A glutamate on one strand of the target, a SLAP domain-containing protein from Ornithinibacillus, lay amid a site of acidic and hydrophobic side chains. The binder was a nanobody of 113 residues, numbered here sequentially rather than by an antibody scheme. All structures and effects on binding described below were inferred by computation, and none was observed experimentally.

Target sequence: MQQLQFESAWDKTIANDDREHIIQVFNKNMDLYHQSQGISFTSLRYAKNHKDDLLVIAIVHNTTNEPFIFKDQMVSYTVNHELIGEYSFSISVDHLPPKTSMPWTFIYPKGTYSLEVNKLGVLKLED

Starting nanobody sequence: DVQLQASGGGSVQAGGSLRLSCVASQNISNFLSTGWYRQVPGSQRERVALINNDHIQYAGSVEGRFTISRDNAKNSIYLQMNNLKPEDSAVYYCRAHGSEIYWGQGTQVTVSS

Modelled complex:
């Protein structure tokens, strides 16, 4: 059965409303976790910070029976089938446990993404 | 249709250098992400280096030894490979990603100990 976990820094700092929203989104999709085998994402929102980086807040899902080491993984961000950003990420946890979902912020530095971002997009693990 | 022509591979001794080139049939500024991957037979392709506009990322295993660059006027992407190691032996592929992903045919790099 898929489990939702918060990385310790997220767990300490997340506002209650944001936590409840993430839990609601996670539970709403519970039936879908049985239909896929791999690493996938559910986008929650995007923002830009004061450095003009693109922040994509999402839930990362490991729907496999094995731990996944999320190190140097290429993740694309697409809106309306158009590539907006593509960047290599490492999540700071040791591994994403089997059957575990975890919220994470994917930060596309200024200069690595298209300037025309006005709609929530889709994250995908690229090989 | 986009075509990518990679060249510059060869055989070198460990510690040596090679420079790979990739020429695109279209303006490479049309692609958000351009760079190099490599593949050893029986393994998946792995990222070596990518340029997203002006931002560069390297695989940890090559950082400090390899340098990627792009010349938009020549529609070319380069990979300068220094201090080569036997584990760098692979077929190197250039890659361009815009609306779709395009791959070059590859160029063989062989590093002997």
């Amino acid at each position: 059965m898929q489990q939702l976990q918060f990385e310790s820094a997220w767990d300490k700092t997340i506002a209650n409303d944001d936590r409840e929203h993430i839990i609601q989104v996670f539970n709403k999709n519970m039936d879908l976790y049985h239909q896929s085998q791999g690493i996938s994402f559910t986008s929650l929102r995007y923002a830009k910070n004061h450095k003009d980086d693109l922040l994509v807040i999402a839930i990362v899902h490991n729907t496999t029976n094995e731990p996944f080491i999320f190190k140097d993984q290429m993740v694309s961000y697409t809106v309306n089938h158009e590539l907006i950003g593509e960047y290599s990420f490492s999540i700071s946890v040791d591994h994403l446990p089997p059957k575990t979902s975890m919220p994470w912020t994917f930060i596309y530095p200024k200069g690595t993404y298209s300037l025309e971002v006005n709609k929530l997009g889709v994250l995908k693990l690229e090989d | 249709d986009v075509q990518l022509q990679a060249s510059g591979g060869g055989s070198v001794q460990a510690g040596g250098s090679l420079r790979l080139s990739c020429v695109a049939s279209q303006n490479i500024s049309n692609f958000l992400s351009t760079g190099w991957y490599r593949q050893v037979p029986g393994s998946q392709r792995e990222r070596v280096a990518l340029i997203n506009n002006d931002h560069i990322q390297y695989a940890g295993s090559v950082e400090g030894r390899f340098t990627i660059s792009r010349d938009n006027a020549k529609n070319s992407i380069y990979l300068q490979m220094n201090n080569l190691k036997p584990e760098d032996s692979a077929v190197y592929y250039c890659r361009a990603h815009g609306s779709e992903i395009y791959w070059g045919q590859g160029t063989q790099v062989t590093v002997s100990s």

That glutamate, Glu86, accepted hydrogen bonds from the binder's Ser33 (CDR1) and His97 (CDR3) and formed a salt bridge with its Arg95 (CDR3). Nearby, the binder's Leu32 lay against the target's Leu83, while CDR2 and the framework residue Arg47 covered the target's Met74, Tyr87, Ser88 and Thr112. Each mutant was compared with the template, meaning the best design up to that point.

Introducing Ser29→Leu, Asp54→Glu, Gln57→His and Ser99→Asn lowered the predicted affinity. The mutant could not be placed reliably on the target. Of these positions only Gln57, in CDR2, had been well engaged, resting on the target's Tyr87 and Ser88 and hydrogen-bonding to the Ser88 backbone. Its replacement was a plausible cause, though it was not isolated.

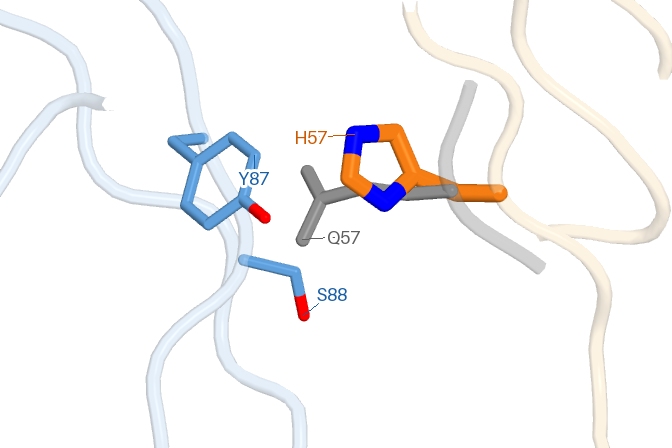
Gln57→His beside Tyr87 and Ser88, with the old side chain gray, the new one orange and target residues blue. In every panel, a dashed line is a polar contact in that particular model; some don't hold up in repeat predictions, and the text doesn't count them.

Predicted affinity went down for the mutant combining Leu32→Ala, Ser33→Arg, His97→Tyr and Gly98→Glu. No dependable pose emerged. The changes replaced Ser33 and His97, both hydrogen-bond partners of the target's Glu86, shortened the side chain lying on its Leu83, and brought a negative charge toward an acidic surface. Any of these could have contributed.

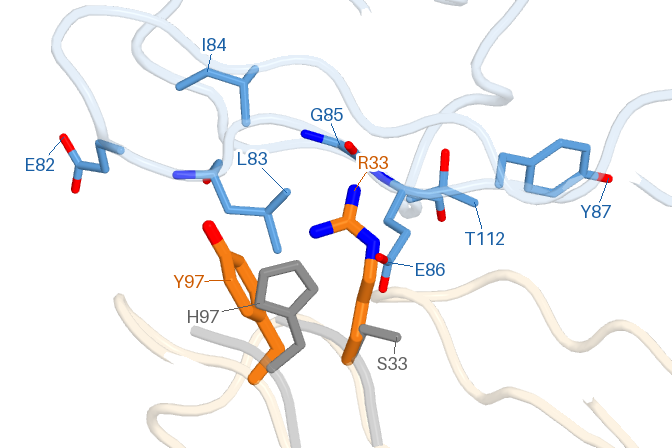
Ser33→Arg and His97→Tyr near the target's Leu83 and Glu86, laid onto the template's pose.

With Leu32→Asn, Ser33→Gly and Gln57→Asn, modelled binding seemed weaker than for the template. The binding geometry was again uncertain. Asparagine is a polar substitute for a leucine that had covered the target's Leu83 and Gly85, glycine has no hydroxyl to offer Glu86, and the shorter amide at 57 may not have reached Ser88.

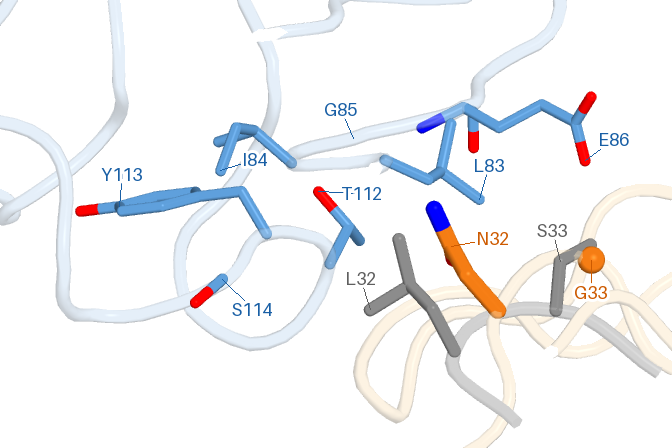
Leu32→Asn and Ser33→Gly near the target's Leu83, Gly85 and Glu86, laid onto the template's pose.

The Gln57→Leu mutant looked, by prediction, like neither a better nor a worse binder than the template. Leucine gave up the hydrogen bond to the target's Ser88 backbone but stayed against Tyr87 and reached Met74. Hydrophobic contact apparently compensated for the lost polar one. The change was not retained.

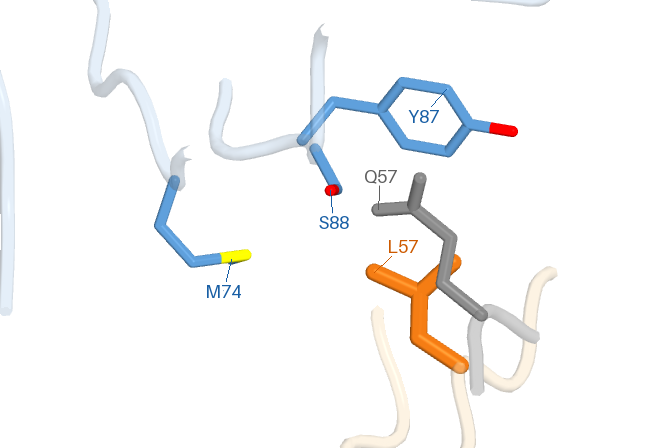
Gln57→Leu among the target's Met74, Tyr87 and Ser88.

Making Leu32→Thr, Asp54→Thr, His55→Ser and His97→Tyr together reduced the computed affinity. No trustworthy complex was obtained. The smaller residues at 32 and 55 would have offered less surface to the target's Leu83 and to its Tyr87 and Thr112, respectively, while tyrosine might not have reproduced the histidine's bond to Glu86.

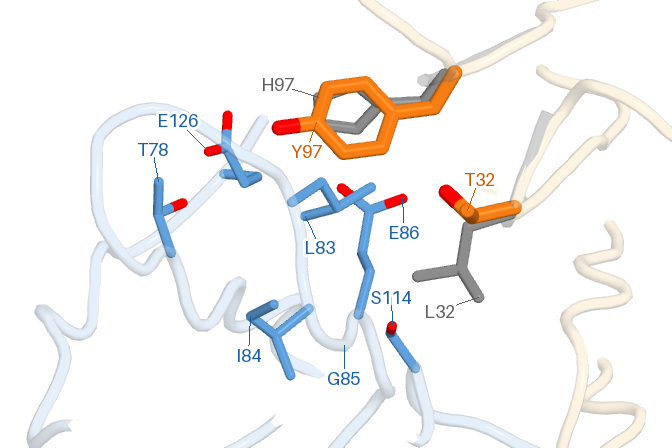
His97→Tyr and Leu32→Thr near the target's Leu83, Glu86 and Glu126, laid onto the template's pose.

Predicted affinity rose for the His97→Arg mutant. Like histidine, this CDR3 arginine lay against the target's Leu83 and Glu86, but it replaced the hydrogen bond with salt bridges to Glu86 and Glu126. The binder's Leu32 also gained contact with Glu86. A long, reliably positive side chain seemed well matched to the neighbouring carboxylates, and this mutant became the template.

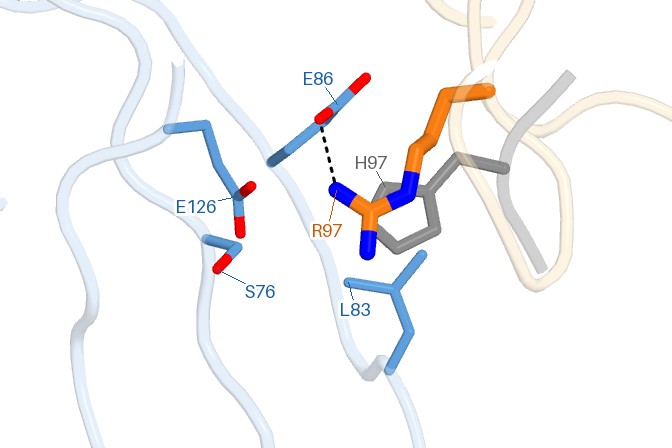
His97→Arg with the target's Ser76, Leu83, Glu86 and Glu126.

Computed binding strength for Gly98→Arg seemed level with the template, which was kept. The arginine, like the glycine, only grazed the target's Leu83 and found no acidic partner. Some packing on the target's Glu86 and Ser88 was lost elsewhere. Extra positive charge alone thus appeared to offer little.

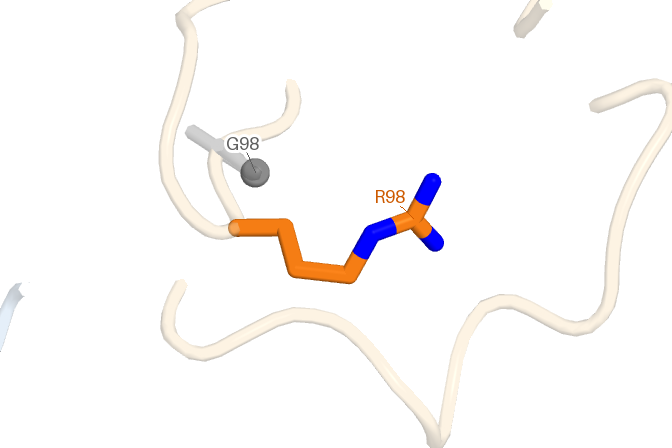
Gly98→Arg, with no target residue close enough to be drawn.

The Ala59→Lys mutant was modelled as about as good a binder as the template and was set aside. This CDR2 position made only marginal contact with the target's Asp72 before and after the change, and the lysine formed no salt bridge with it.

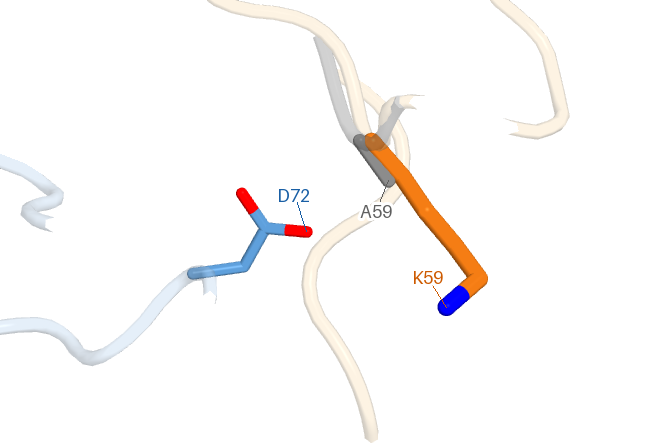
Ala59→Lys near the target's Asp72.

Introducing His55→Tyr, Gln57→Trp, Arg95→His and Arg97→Tyr sharply lowered the predicted affinity. The nanobody no longer had a credible placement. Both CDR3 arginines that paired with the target's Glu86 were gone, along with the bridge to Glu126. This was a likely cause, although the larger CDR2 rings might also have fitted poorly around the target's Tyr87 and Pro109.

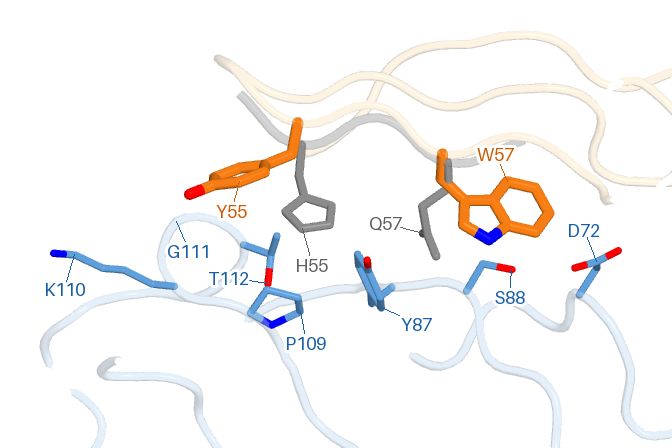
His55→Tyr and Gln57→Trp near the target's Tyr87, Ser88 and Pro109, laid onto the template's pose.

For Leu32→Met, Asn52→Lys, Arg95→Phe and Arg97→Leu, predicted affinity fell steeply. The pose could not be established. Hydrophobic residues at 95 and 97 could not replace the salt bridges to the target's Glu86 and Glu126, and lysine at 52, where asparagine had bonded to the Glu86 backbone, evidently provided no rescue.

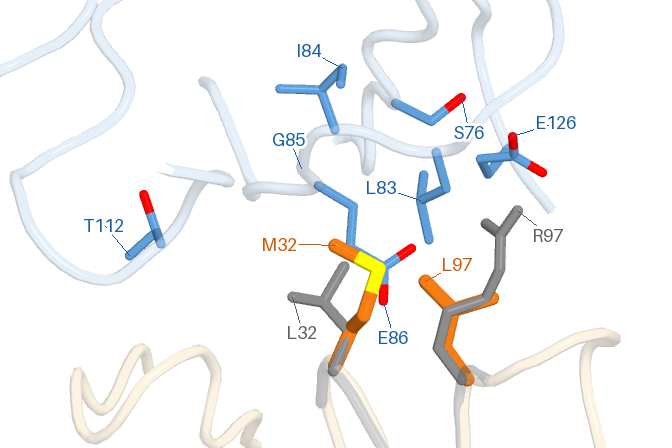
Arg97→Leu and Leu32→Met near the target's Leu83, Glu86 and Glu126, laid onto the template's pose.

Modelled binding for Tyr58→Asn seemed on a par with the template, which remained in place. The CDR2 tyrosine had only brushed the target's Asp72, and asparagine made no lasting contact, so the ring appeared dispensable. The binder's Asn53 gained some packing on the target's Gly111, without evident benefit.

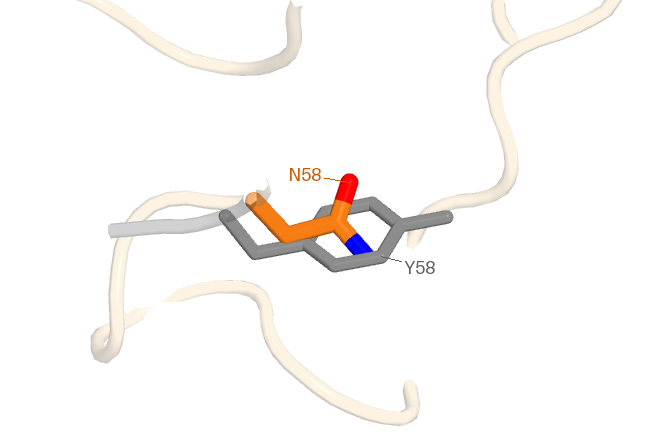
Tyr58→Asn, with no target residue near enough to be shown.

The Ile101→Trp mutant was predicted to be a worse binder than the template. The large CDR3 ring lay against the target's Glu126, which isoleucine had scarcely reached. However, the binder's Asn53 exchanged its hydrogen bond to the target's Gly111 backbone for simple packing, and Arg47 lost packing on Ser88. The added bulk may have disturbed the fit elsewhere.

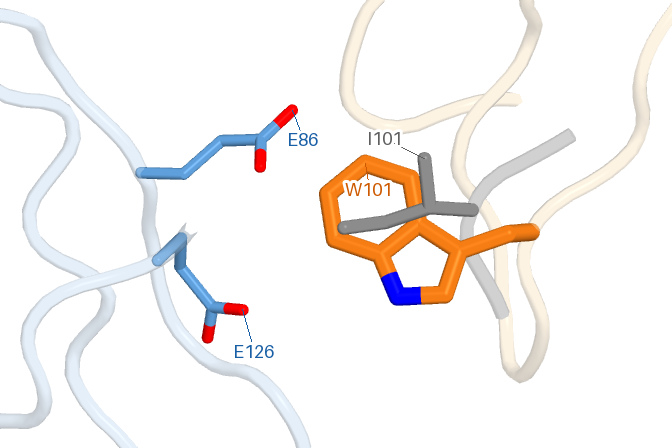
Ile101→Trp beside the target's Glu86 and Glu126.

Introducing Asn52→Val, Asn53→Gly and Ser99→Thr left the predicted affinity essentially unchanged. The CDR2 hydrogen bonds to the backbone of the target's Glu86 and Gly111 disappeared, although Val52 stayed against Thr112, and position 99 remained unengaged. Those bonds therefore seemed inessential, but the changes were not carried forward.

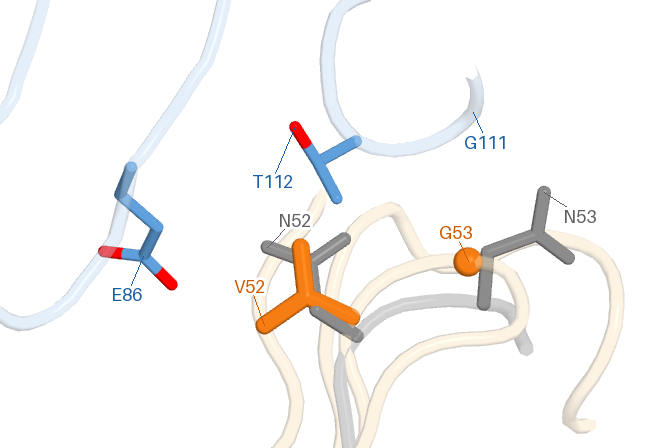
Asn52→Val and Asn53→Gly near the target's Glu86, Gly111 and Thr112.

Predicted affinity dropped greatly with Ser33→Gly, Asn52→Ser, Gln57→Tyr and Arg97→Phe. No convincing complex was found. Arg95 remained, but the target's Glu86 was deprived of both the Ser33 hydroxyl and the Arg97 charge. A single arginine may have been insufficient, though the CDR2 changes could have shared the blame.

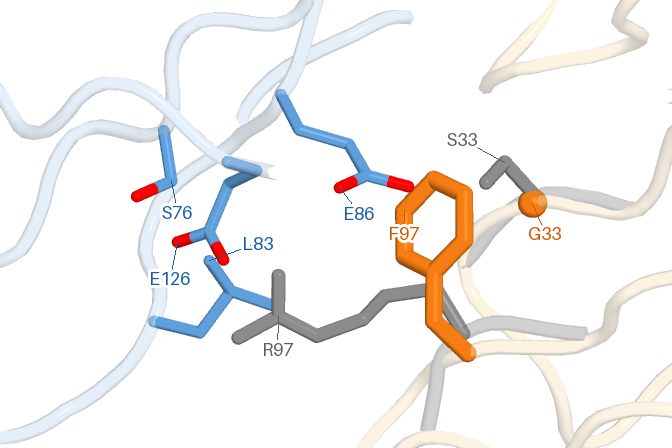
Arg97→Phe and Ser33→Gly near the target's Leu83, Glu86 and Glu126, laid onto the template's pose.

With Asn30→Thr, Asn52→Val, Gln57→Asn and Ser99→Asn, computed binding strength seemed lower than for the template. Thr30 stayed clear of the target, Val52 lay against its Glu86, and Asn99 reached Glu82 and bonded to the Leu83 backbone. Asn57, however, lost the glutamine's Ser88 hydrogen bond and Tyr87 packing, and the binder's Leu50 left the target's Met74. These losses may have outweighed the gains.

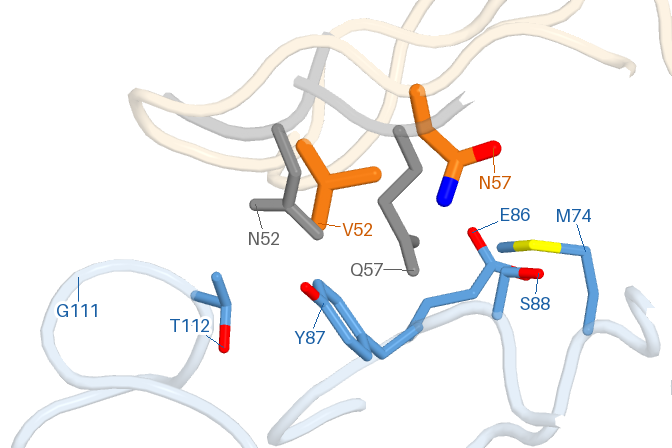
Asn52→Val and Gln57→Asn near the target's Met74, Glu86, Tyr87 and Ser88.

The mutant carrying Leu32→Ile, Asn52→Val, Gly98→Arg and Ser99→Thr looked like a better binder in the predictions and became the template. The nanobody shifted on the target. Arg98 now formed a salt bridge with the target's Glu82 and a backbone-to-backbone hydrogen bond with Leu83, and Thr99 lay against His81 and Glu82. Ile32 kept contact with Leu83 and Val52 rested on Glu86, while the binder's Arg47 traded the target's Asp72 and Ser88 for Met74. Since Gly98→Arg alone had been neutral, the gain probably depended on the other changes or on their combination with it.

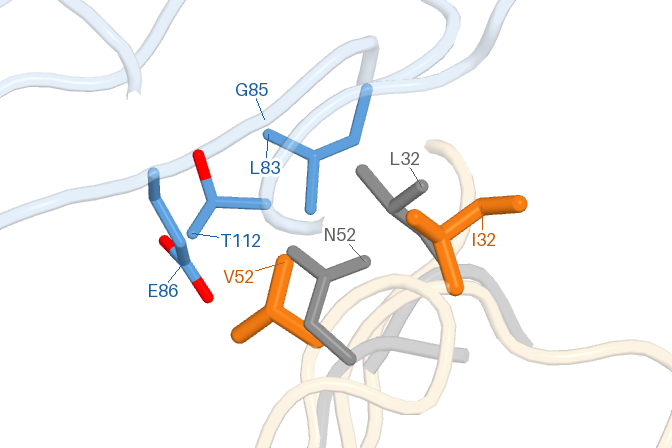
Asn52→Val and Leu32→Ile near the target's Leu83, Glu86 and Thr112, with the previous binder laid onto the new pose.

Introducing Ser33→Arg alone severely reduced the predicted affinity. The hydrogen bond from serine to the target's Glu86 gave way to no definable pose. Although its charge was complementary, arginine was probably too large for this CDR1 position, and it may have crowded the binder's arginines already gathered around that glutamate.

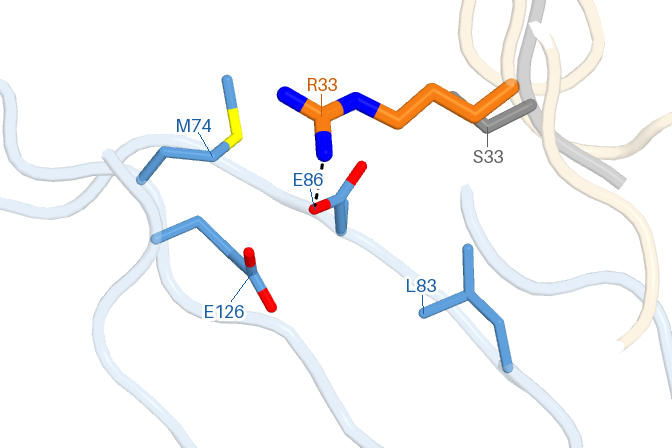
Ser33→Arg among the target's Met74, Leu83, Glu86 and Glu126.

Predicted affinity went up for Asn30→Thr, Asn53→Gly and Gln57→Leu, and these changes were kept. Thr30 made no persistent contact, and Gly53 surrendered a hydrogen bond to the target's Ile84 backbone. Leu57 replaced the glutamine's bond to the Glu86 backbone with broader packing across Met74, Tyr87 and Ser88. The binder's His55 gained the target's Tyr87 and Pro109, and Val52 moved onto Thr112, while Arg98 lost its bridge to Glu82. Closer CDR2 packing may explain the gain, but Gln57→Leu had been neutral in the starting design and could not be credited alone.

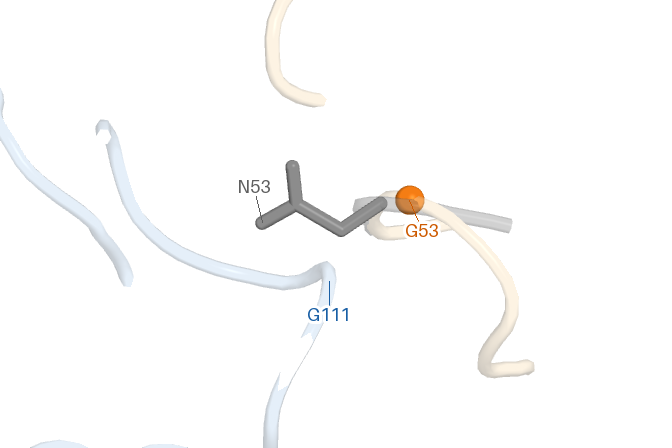
Asn53→Gly beside the target's Gly111, with the previous binder laid onto the new pose.

This mutant was the best design overall, with a confidently modelled interface and a predicted affinity far above that of the start. It carried Asn30→Thr, Leu32→Ile, Asn52→Val, Asn53→Gly, Gln57→Leu, His97→Arg, Gly98→Arg and Ser99→Thr.

Final nanobody sequence: DVQLQASGGGSVQAGGSLRLSCVASQNISTFISTGWYRQVPGSQRERVALIVGDHILYAGSVEGRFTISRDNAKNSIYLQMNNLKPEDSAVYYCRARRTEIYWGQGTQVTVSS

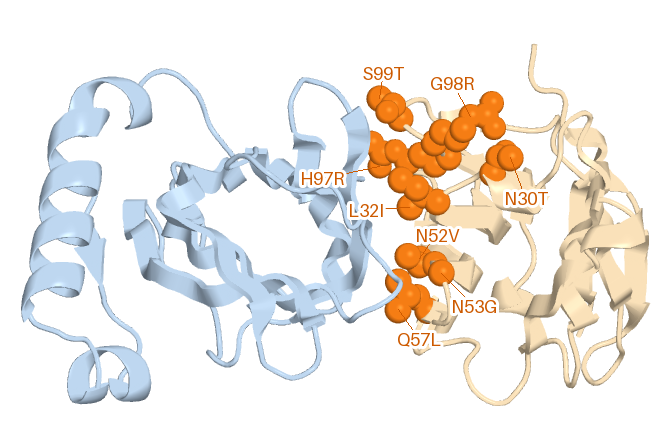
The final complex, with the target pale blue, the binder pale orange and side chains that differ from the start as orange spheres.

Taken together, the predictions favored a binder that surrounded the target's Glu86 with a small hydrogen-bond donor at 33 and arginines at 95 and 97, the latter also reaching Glu126. Arg97 was the only gain traced to a single change. Around this core they favored aliphatic residues at 32 against the target's Leu83, at 52 against Thr112 and at 57 across Met74 and Tyr87. Histidine at 55 covered the target's Tyr87 and Pro109, Arg47 paired with its Asp72, and Thr99 lay along its Glu82 and Leu83. The predictions disfavored arginine at 33, tryptophan at 101, and combinations that removed the Ser33 hydroxyl or put aromatic or aliphatic residues at 95 or 97. Positive charge was expected to help where it had both room and a carboxylate within reach.